# Changing a minibinder against a MarR family regulator

The target is a DNA-binding MarR family transcriptional regulator from Pseudonocardiaceae, possibly a single domain of it.

Target sequence: MRDAEKGQLVDRVVHAQRRLQRHVASTHSNPLLQVNLTMQQLKVLLMLSMGGSLSGQELTRGLGVGSATVTGLVDRLVNQGLVLRREDPHDRRVRLVEPTEAGRALVAELEAAGTEHFRGLLATLDAEDLLALERIVNRLTAAATAGSSTACG

Starting binder sequence: MTKEEIMAYLVKAFFSAEYAGGDAFYFAIRKLKKELEKAREDGTFSEEEMKEIEEDVEFFIRMIEEKLAQ

Modelled complex:
């Protein structure tokens, strides 16, 4: 390969890397942008993730809104299959709200989303490309380490 | 900056604090508050929208403080 042609390839790779870095450094894609939930509905799910199951009174206290508002939020989440209501075994007049399997999965997905954005980009590659990328990154790391740490002078 | 982006940022900050501790959360909140001051000056959000955003921020602060108190 001619030196000029290799230089042009290096430039193309540098520009491609810059485009990728700008994408990764921007605000990450977040599953919330794909989820049809309001902030208040999300707050209910987050409280349940910490408390397991909560009464309407506990939700009202934690959200700082009226009990009718909480009832409406829970109704919508029930209709979406994300929470359910059940009777408190210690007090039949109290109904507890708890997440469904789908509700727990949604919260777990949100928890993972920010740390998994880059991982998701890598997952679009097939195994051949992943192995090649690993080899290339290791070669670059070795070159950088050899040039920076031991060749001082 | 949109309200959906603020929502996503707050959720990310909340879950990051579970691994990195409360200092990371408060740092993220301080950074967001600076951006909100600029948004207020620019008129990006209405007064009603700003009130809702501030209430959301306060909710997440309480959630972290309750978690740390346990």
């Amino acid at each position: 390969m001619r030196d000029a042609e290799k230089g042009q390839l290096v430039d193309r790779v540098v520009h491609a890397q810059r485009r990728l870095q700008r994408h990764v450094a921007s605000t990450h894609s977040n599953p919330l942008l794909q989820v049809n939930l309001t902030m208040q509905q999300l707050k209910v799910l987050l409280m349940l993730s910490m408390g397991g199951s909560l009464s309407g009174q506990e939700l009202t206290r934690g959200l700082g809104v009226g009990s009718a508002t909480v009832t409406g939020l829970v109704d919508r989440l029930v209709n979406q299959g994300l929470v359910l209501r059940r009777e408190d075994p210690h007090d039949r007049r109290v109904r507890l709200v708890e997440p469904t399997e789908a509700g727990r999965a949604l919260v777990a997905e949100l928890e993972a989303a920010g740390t998994e954005h880059f991982r998701g980009l890598l997952a679009t590659l097939d195994a051949e490309d992943l192995l090649a990328l690993e080899r290339i990154v290791n070669r670059l790391t070795a070159a950088a380490t050899a040039g920076s740490s031991t060749a001082c002078g | 900056m949109t309200k959906e982006e603020i929502m996503a940022y707050l959720v990310k900050a909340f879950f990051s604090a579970e691994y990195a501790g409360g200092d990371a959360f408060y740092f993220a909140i301080r950074k967001l508050k600076k951006e909100l001051e600029k948004a207020r000056e620019d008129g990006t959000f209405s007064e009603e929208e700003m009130k809702e955003i501030e209430e959301d921020v306060e909710f997440f602060i309480r959630m972290i403080e309750e978690k740390l108190a346990q």

All structures here are computed models, so read every effect on binding as a prediction rather than a measurement.

## Round 1: F59M

The starting design is our first reference. Its Phe59, on helix 3, rests against target Lys43 and Met47. Following F59M, this binder is predicted to bind the target far less tightly.

The variant has no reliable placement on the target. Methionine is hydrophobic too, so the loss suggests that this site favors a broad, rigid ring. The reference stays.

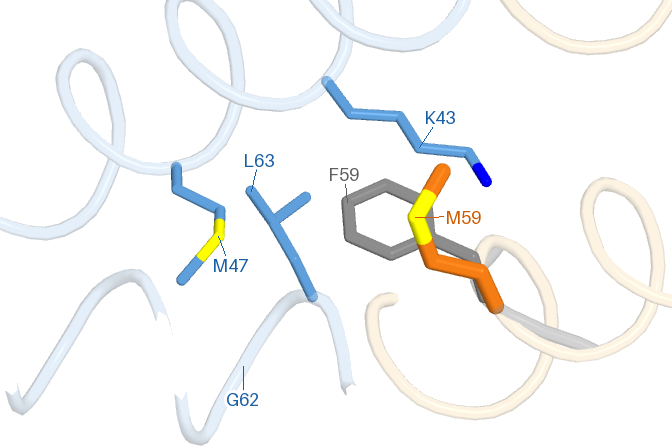
F59M overlaid on the earlier pose near target Lys43, Met47, Gly62 and Leu63, with the old side chain gray, the new one orange and target residues blue. The close-ups each come from a single predicted structure, whose polar contacts are dashed; only those that persist from model to model count as bonds in the text.

## Round 2: L10F, F15L, K67R

On binder helix 1, Leu10 grazes target Met39, while Phe15 nestles among Leu46, Val107, Leu110 and Glu111. Binder Lys67, on helix 3, leans on target Met50. Together, the changes are predicted to weaken binding.

The binder shifts, and Phe10 finds no lasting partner. Leu15 meets target Pro31, Leu110 and Glu111 but loses Leu46 and Val107, while Arg67 trades Met50 for a salt bridge to Glu111. That bridge may not repay the lost hydrophobic contact. None of the changes is kept.

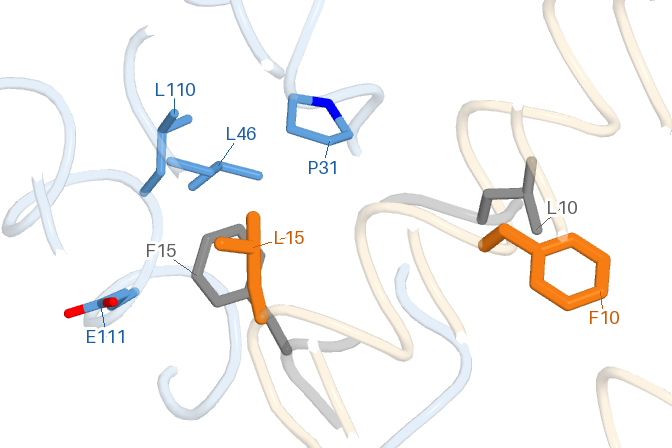
F15L and L10F near target Pro31, Leu46, Leu110 and Glu111, with the old binder overlaid on the new pose.

## Round 3: F60M, M63K

On binder helix 3, Phe60 contacts target Met39 and Leu46, and Met63 contacts Leu46, Met47 and Met50. In the F60M/M63K variant, predicted recognition of the target is poorer than in the reference.

Met60 keeps the same partners, but Lys63 loses Leu46. A charge beside this greasy patch is plausibly costly, though the lost ring could also matter. Both changes are dropped.

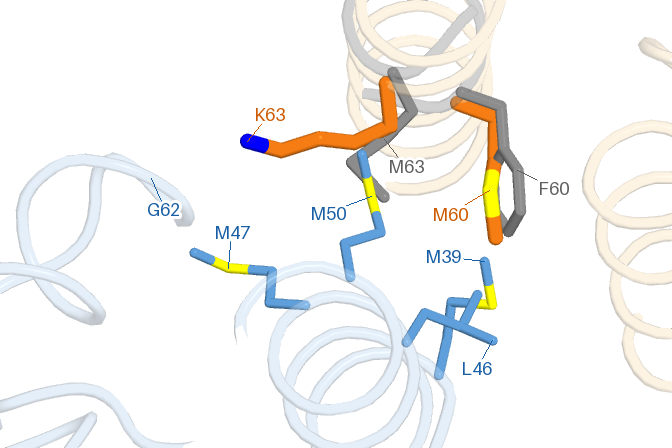
M63K and F60M near target Met39, Leu46, Met47, Met50 and Gly62, with the old binder overlaid on the new pose.

## Round 4: A8M, E55W, F59Y

Binder Ala8, on helix 1, touches target Asn30. On helix 3, Glu55 brushes target Lys43, and Phe59 lies against Lys43 and Met47. Following these changes, the binder is expected to hold the target far less tightly.

No dependable complex emerges. Every change adds bulk, so crowding is possible, but tyrosine at 59 cannot be judged separately. The reference stands.

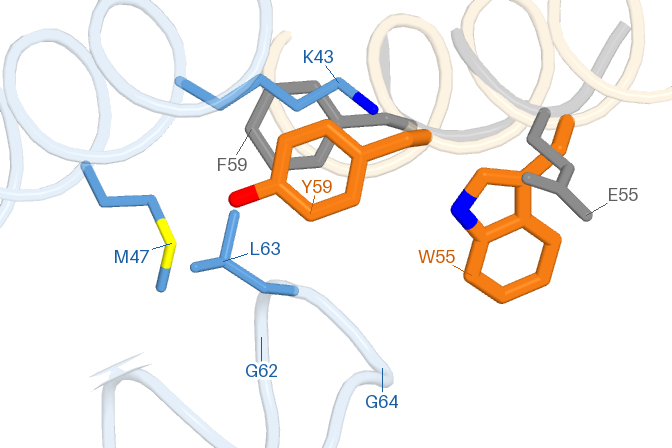
F59Y and E55W overlaid on the earlier pose near target Lys43, Met47, Gly62, Leu63 and Gly64.

## Round 5: E18Q, F60Y

Binder Glu18, on helix 1, sits near the similarly negative target Glu111, and Phe60 covers Met39 and Leu46. E18Q with F60Y weakens predicted binding.

Gln18 removes the repulsion and only skims Glu111. Tyr60 keeps its partners, and binder Tyr19 gains a hydrogen bond to target Thr115. These contacts do not explain the decline, although placing a hydroxyl in hydrophobic surroundings could carry a cost. Neither change is kept.

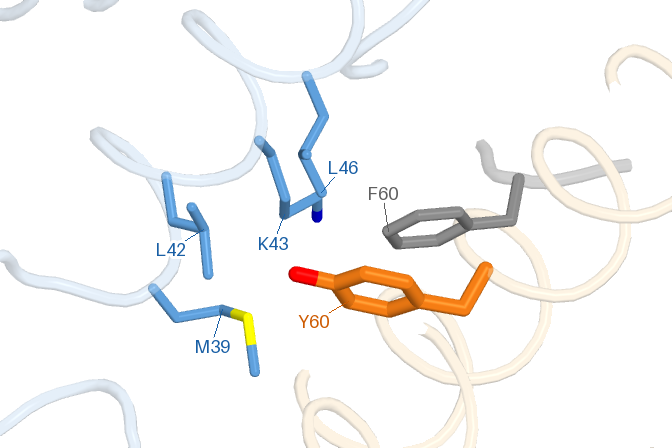
F60Y beside target Met39, Leu42, Lys43 and Leu46.

## Round 6: F15Y, F60L

Both binder phenylalanines touch target Leu46, with Phe15 also reaching Val107, Leu110 and Glu111, and Phe60 reaching Met39. In this variant, modeled recognition is far poorer than in the reference.

The binder has no trustworthy position on the target. Adding a polar group on one side of Leu46 while removing a ring on the other may disrupt the hydrophobic cluster. The pair is discarded.

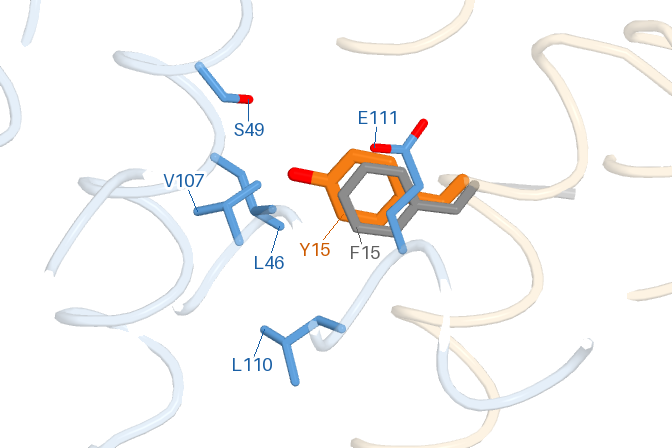
F15Y overlaid on the earlier pose near target Leu46, Ser49, Val107, Leu110 and Glu111.

## Round 7: K12R, E18T, F59M

On binder helix 1, Lys12 lightly touches target Gly114 and Glu18 lies near Glu111, while Phe59 again faces Lys43 and Met47. Following these changes, the binder is predicted to bind far less tightly.

The complex remains uncertain. F59M did this by itself in round 1, so we learn only that the other changes do not rescue it. The reference stays.

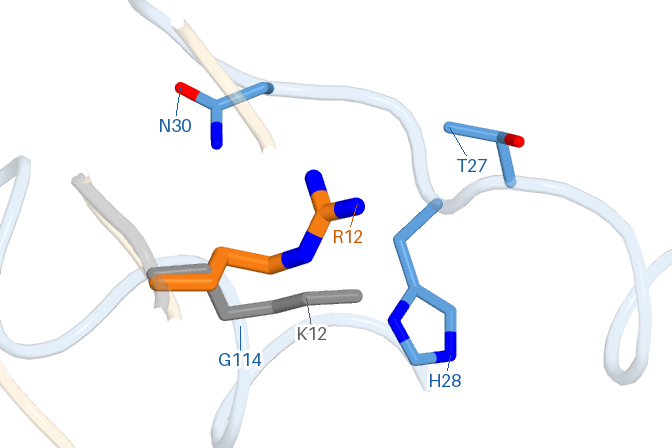
K12R overlaid on the earlier pose near target Thr27, His28, Asn30 and Gly114.

## Round 8: F15N

Binder Phe15 occupies the hollow formed by target Leu46, Val107, Leu110 and Glu111. F15N is predicted to weaken binding greatly.

Asn15 forms a hydrogen bond to the Leu110 backbone and touches Glu111, but gives up Leu46 and Val107. This change comes alone, so the inference is firmer: a hydrogen bond seems a poor substitute for a ring filling a hydrophobic hollow. Phe15 stays.

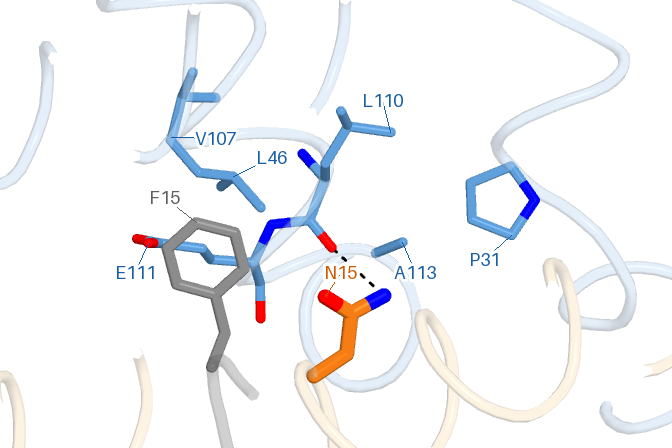
F15N among target Pro31, Leu46, Val107, Leu110, Glu111 and Ala113.

## Round 9: F14Y, M63L

Binder Phe14, on helix 1, rests on target Met50, and Met63 spans Leu46, Met47 and Met50. In the F14Y/M63L variant, predicted recognition is improved over the reference.

Tyr14 only grazes Leu46 and Met50, and Leu63 holds both while releasing Met47. The contacts offer no clear reason for the gain. Leucine may fit with less loss of flexibility than methionine, but neither change is tested alone. Both enter the new reference.

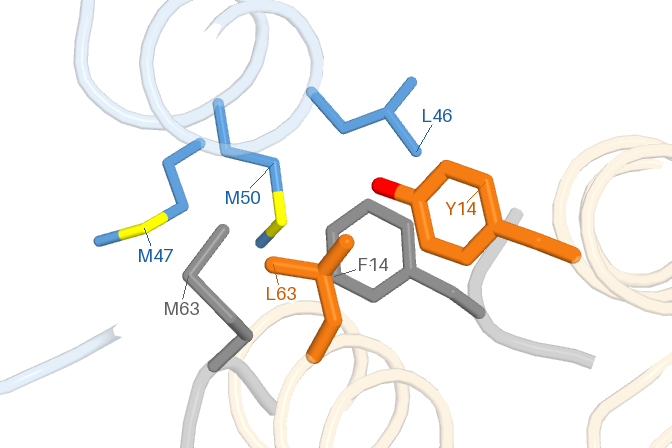
M63L and F14Y beside target Leu46, Met47 and Met50.

## Round 10: V11T, L32P, E55Q

Binder Val11, on helix 1, contacts target Leu42. The binder's own Leu32, on helix 2, has no regular target partner, and Glu55 brushes target Lys43. Following these changes, the binder is expected to bind far less tightly.

The pose moves. Thr11 meets target Pro31, Met39 and Leu42, Pro32 stays off the interface, and Gln55 skims Lys43 and Gly64. Binder Phe15 loses target Val107. Proline may distort helix 2, and threonine brings polarity to a hydrophobic spot. All are dropped.

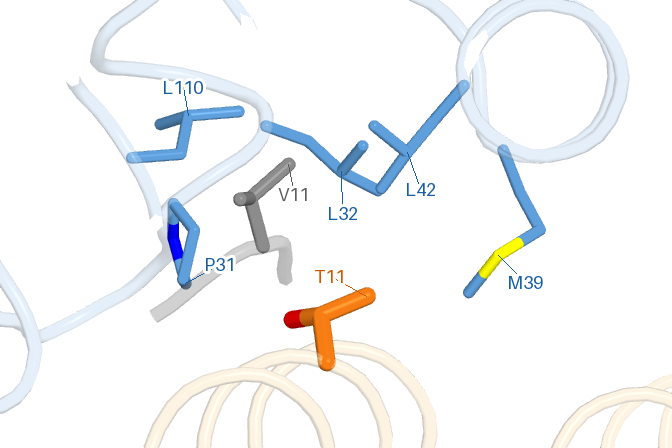
V11T near target Pro31, Leu32, Met39, Leu42 and Leu110.

## Round 11: A20V

Binder Ala20, at the end of helix 1, just reaches target Gln21 and Ala25. A20V improves predicted binding.

Val20 settles against target Gln21 and Val24, and binder Ala28 gains contact with target Ala25. The larger hydrophobic side chain probably fills space that alanine leaves open. A20V joins the reference.

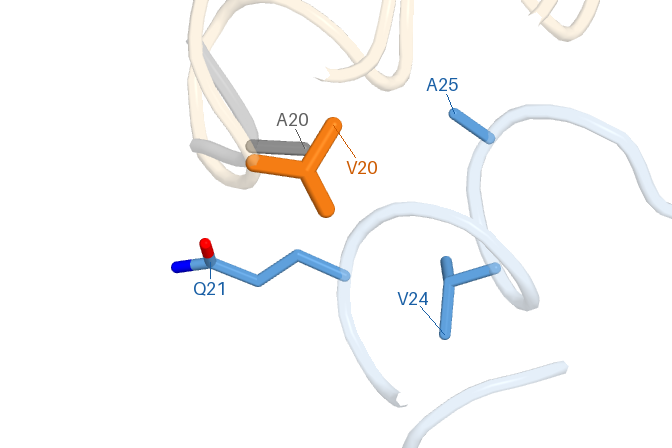
A20V beside target Gln21, Val24 and Ala25.

## Round 12: K67A

Binder Lys67 lies along target Met50. In the K67A variant, computed recognition is poorer than in the reference.

Ala67 hardly reaches Met50. Lysine's hydrocarbon stem probably supplies useful hydrophobic contact, which Arg67 also gave up in round 2. Lys67 stays.

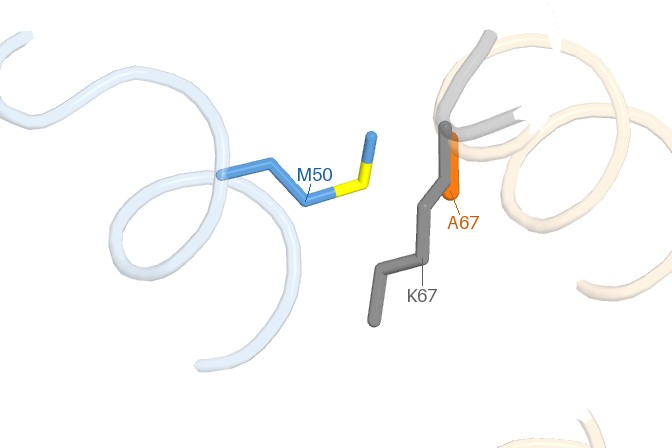
K67A next to target Met50.

## Round 13: M7Y, E18M, A28S

Binder Met7, on helix 1, contacts target Met39 and Leu42, and Glu18 lies near Glu111. On helix 2, Ala28 touches target Ala25 and Ser26. Following these changes, the binder is predicted to bind less tightly.

The pose shifts, Tyr7 keeps only Met39, and neither Met18 nor Ser28 holds a target contact. Binder Lys12 loses its hydrogen bond to the target Val24 backbone. Poorer fit at 7 or 28 could be responsible. The reference stands.

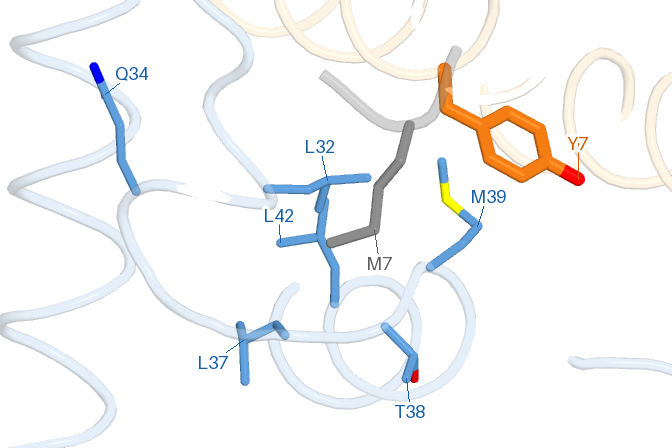
M7Y near target Leu32, Gln34, Leu37, Thr38, Met39 and Leu42.

## Round 14: D23E

Binder Asp23, on helix 2, forms salt bridges with target Arg18 and Arg22. D23E has essentially no effect on predicted binding.

Glu23 preserves the bridges and also rests against Arg18. The flexible arginines can presumably accommodate either length of acid. The reference keeps Asp23.

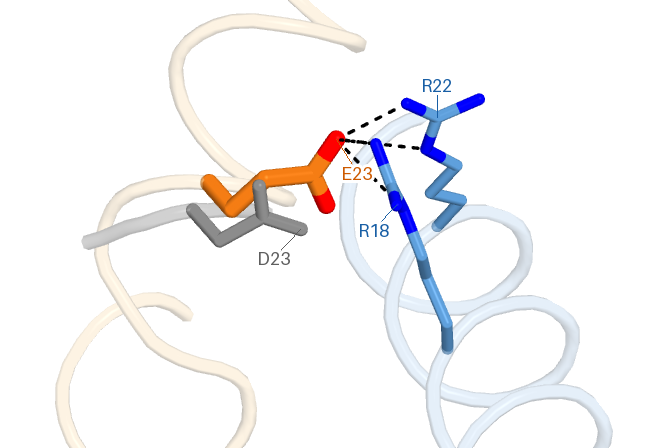
D23E facing target Arg18 and Arg22.

## Round 15: K12D

Binder Lys12 now donates a hydrogen bond to the target Val24 backbone and touches Ser29 and Gly114. In the K12D variant, predicted recognition is poorer than in the reference.

Asp12 contacts only His28, and binder Val20 loses target Gln21. Aspartate is short and cannot donate to a backbone carbonyl, which likely explains the decline. Lys12 stays.

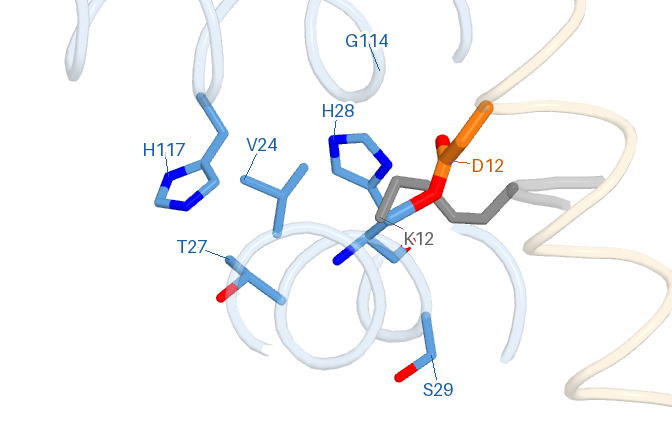
K12D near target Val24, Thr27, His28, Ser29, Gly114 and His117.

## Round 16: Y19V, F59L, L63A

Binder Tyr19, on helix 1, grazes target Gln21 and Thr115. Phe59 covers target Lys43 and Met47, and binder Leu63 covers Leu46 and Met50. Following these changes, the binder is expected to bind far less tightly.

No credible docking arrangement remains. Every side chain shrinks, probably leaving gaps, and losing the ring at 59 echoes round 1. None is carried forward.

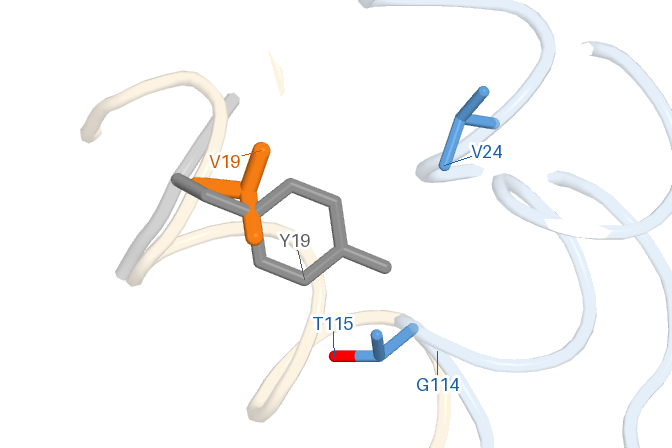
Y19V overlaid on the earlier pose near target Val24, Gly114 and Thr115.

## Round 17: K31R, E65R

Binder Lys31, on helix 2, skims target Ser26, while Glu65, on helix 3, has no consistent target contact. K31R with E65R is predicted to weaken binding.

Neither arginine engages the target. Elsewhere, binder Asp23 loses its bridge to target Arg18, and Tyr9 loses Ser26. The effect appears indirect, and its cause is unclear. The reference stays.

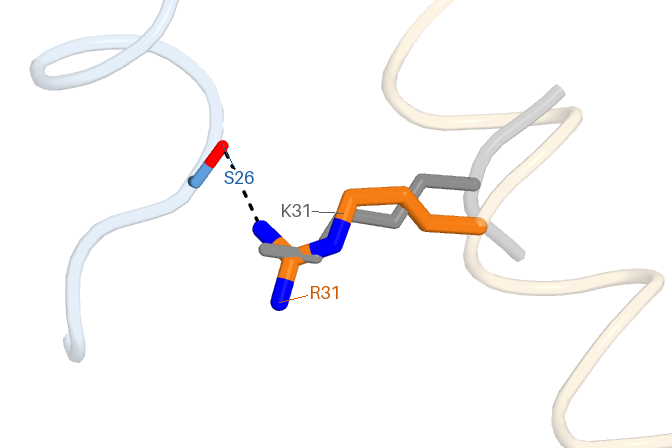
K31R near target Ser26.

## Round 18: A28G

Binder Ala28 sits against target Ala25 and Ser26. In the A28G variant, modeled recognition is far poorer than in the reference.

Gly28 loses those contacts and the binder shifts, parting its Met7 from target Leu42, Tyr9 from Ser26 and Val20 from Gln21. Alanine's methyl group may seat helix 2, consistent with serine also losing contact here, and glycine may loosen the helix. Ala28 stays.

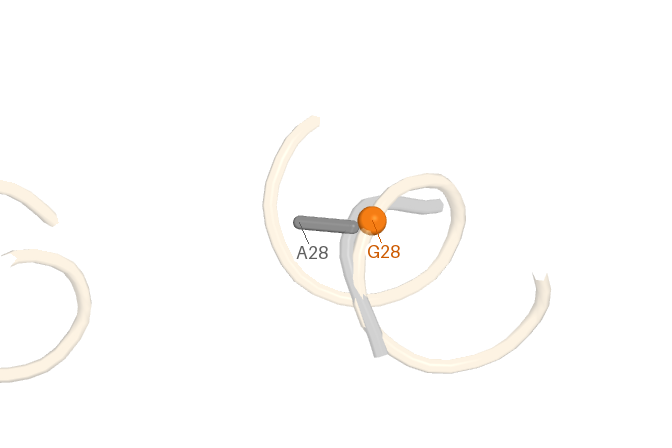
A28G with the old binder overlaid on the new pose and no target residue close enough to draw.

## Round 19: E4K, M7K, F59W

Binder Glu4, early in helix 1, has no settled target partner. Met7 contacts target Met39 and Leu42, and Phe59 contacts Lys43 and Met47. Following these changes, the binder is predicted to bind more tightly.

Lys4 grazes target Leu33. Lys7 retains Met39 and Leu42 and adds a hydrogen bond to the Leu37 backbone. Trp59 likewise keeps its partners and bonds to the Gly62 backbone. Binder Tyr14 also gains a hydrogen bond to target Ser49. Adding polar bonds while preserving hydrophobic contact plausibly helps, though no single change can take the credit. All are kept.

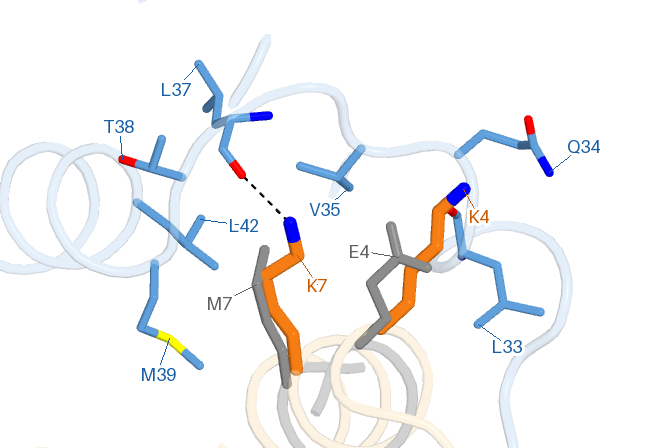
M7K and E4K near target Leu33, Gln34, Val35, Leu37, Thr38, Met39 and Leu42.

## The resulting design

The round 19 variant is the best overall, carrying E4K, M7K, F14Y, A20V, F59W and M63L. Its modeled interface is confident, and its predicted binding is far better than that of the starting design.

Final binder sequence: MTKKEIKAYLVKAYFSAEYVGGDAFYFAIRKLKKELEKAREDGTFSEEEMKEIEEDVEWFIRLIEEKLAQ

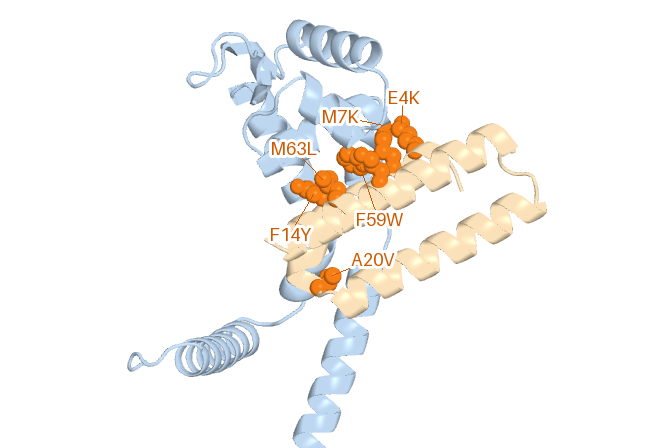
The final complex, with the target pale blue, the binder pale orange and side chains that differ from the start as orange spheres.

## What this target wants from a binder

The predictions favor hydrophobic coverage of target Met39, Leu46, Met47, Met50, Val107 and Leu110. On the binder, that means phenylalanine at 15 and a large ring, phenylalanine or tryptophan, at 59. Phenylalanine at 60, leucine at 63 and tyrosine at 14 complete the patch, although they are tested only alongside other changes. Near target Val24, Ala25 and Ser26, the models prefer compact nonpolar side chains: valine at binder position 20 and alanine at 28.

Around these contacts, the predictions favor long side chains with polar tips. Binder Lys12 reaches the backbone around target Val24, Lys7 reaches that of Leu37, and Lys67 covers Met50. Either acid at binder position 23 pairs with target Arg18 and Arg22, while Asp56 pairs with Lys43.

The predictions argue against removing the ring at binder position 15 or 59, putting aspartate at 12, or trimming 28 or 67. They give no support to replacing binder Glu18, despite its nearness to target Glu111, though it is never changed alone. New hydrogen bonds appear most useful when the hydrophobic contacts around them survive.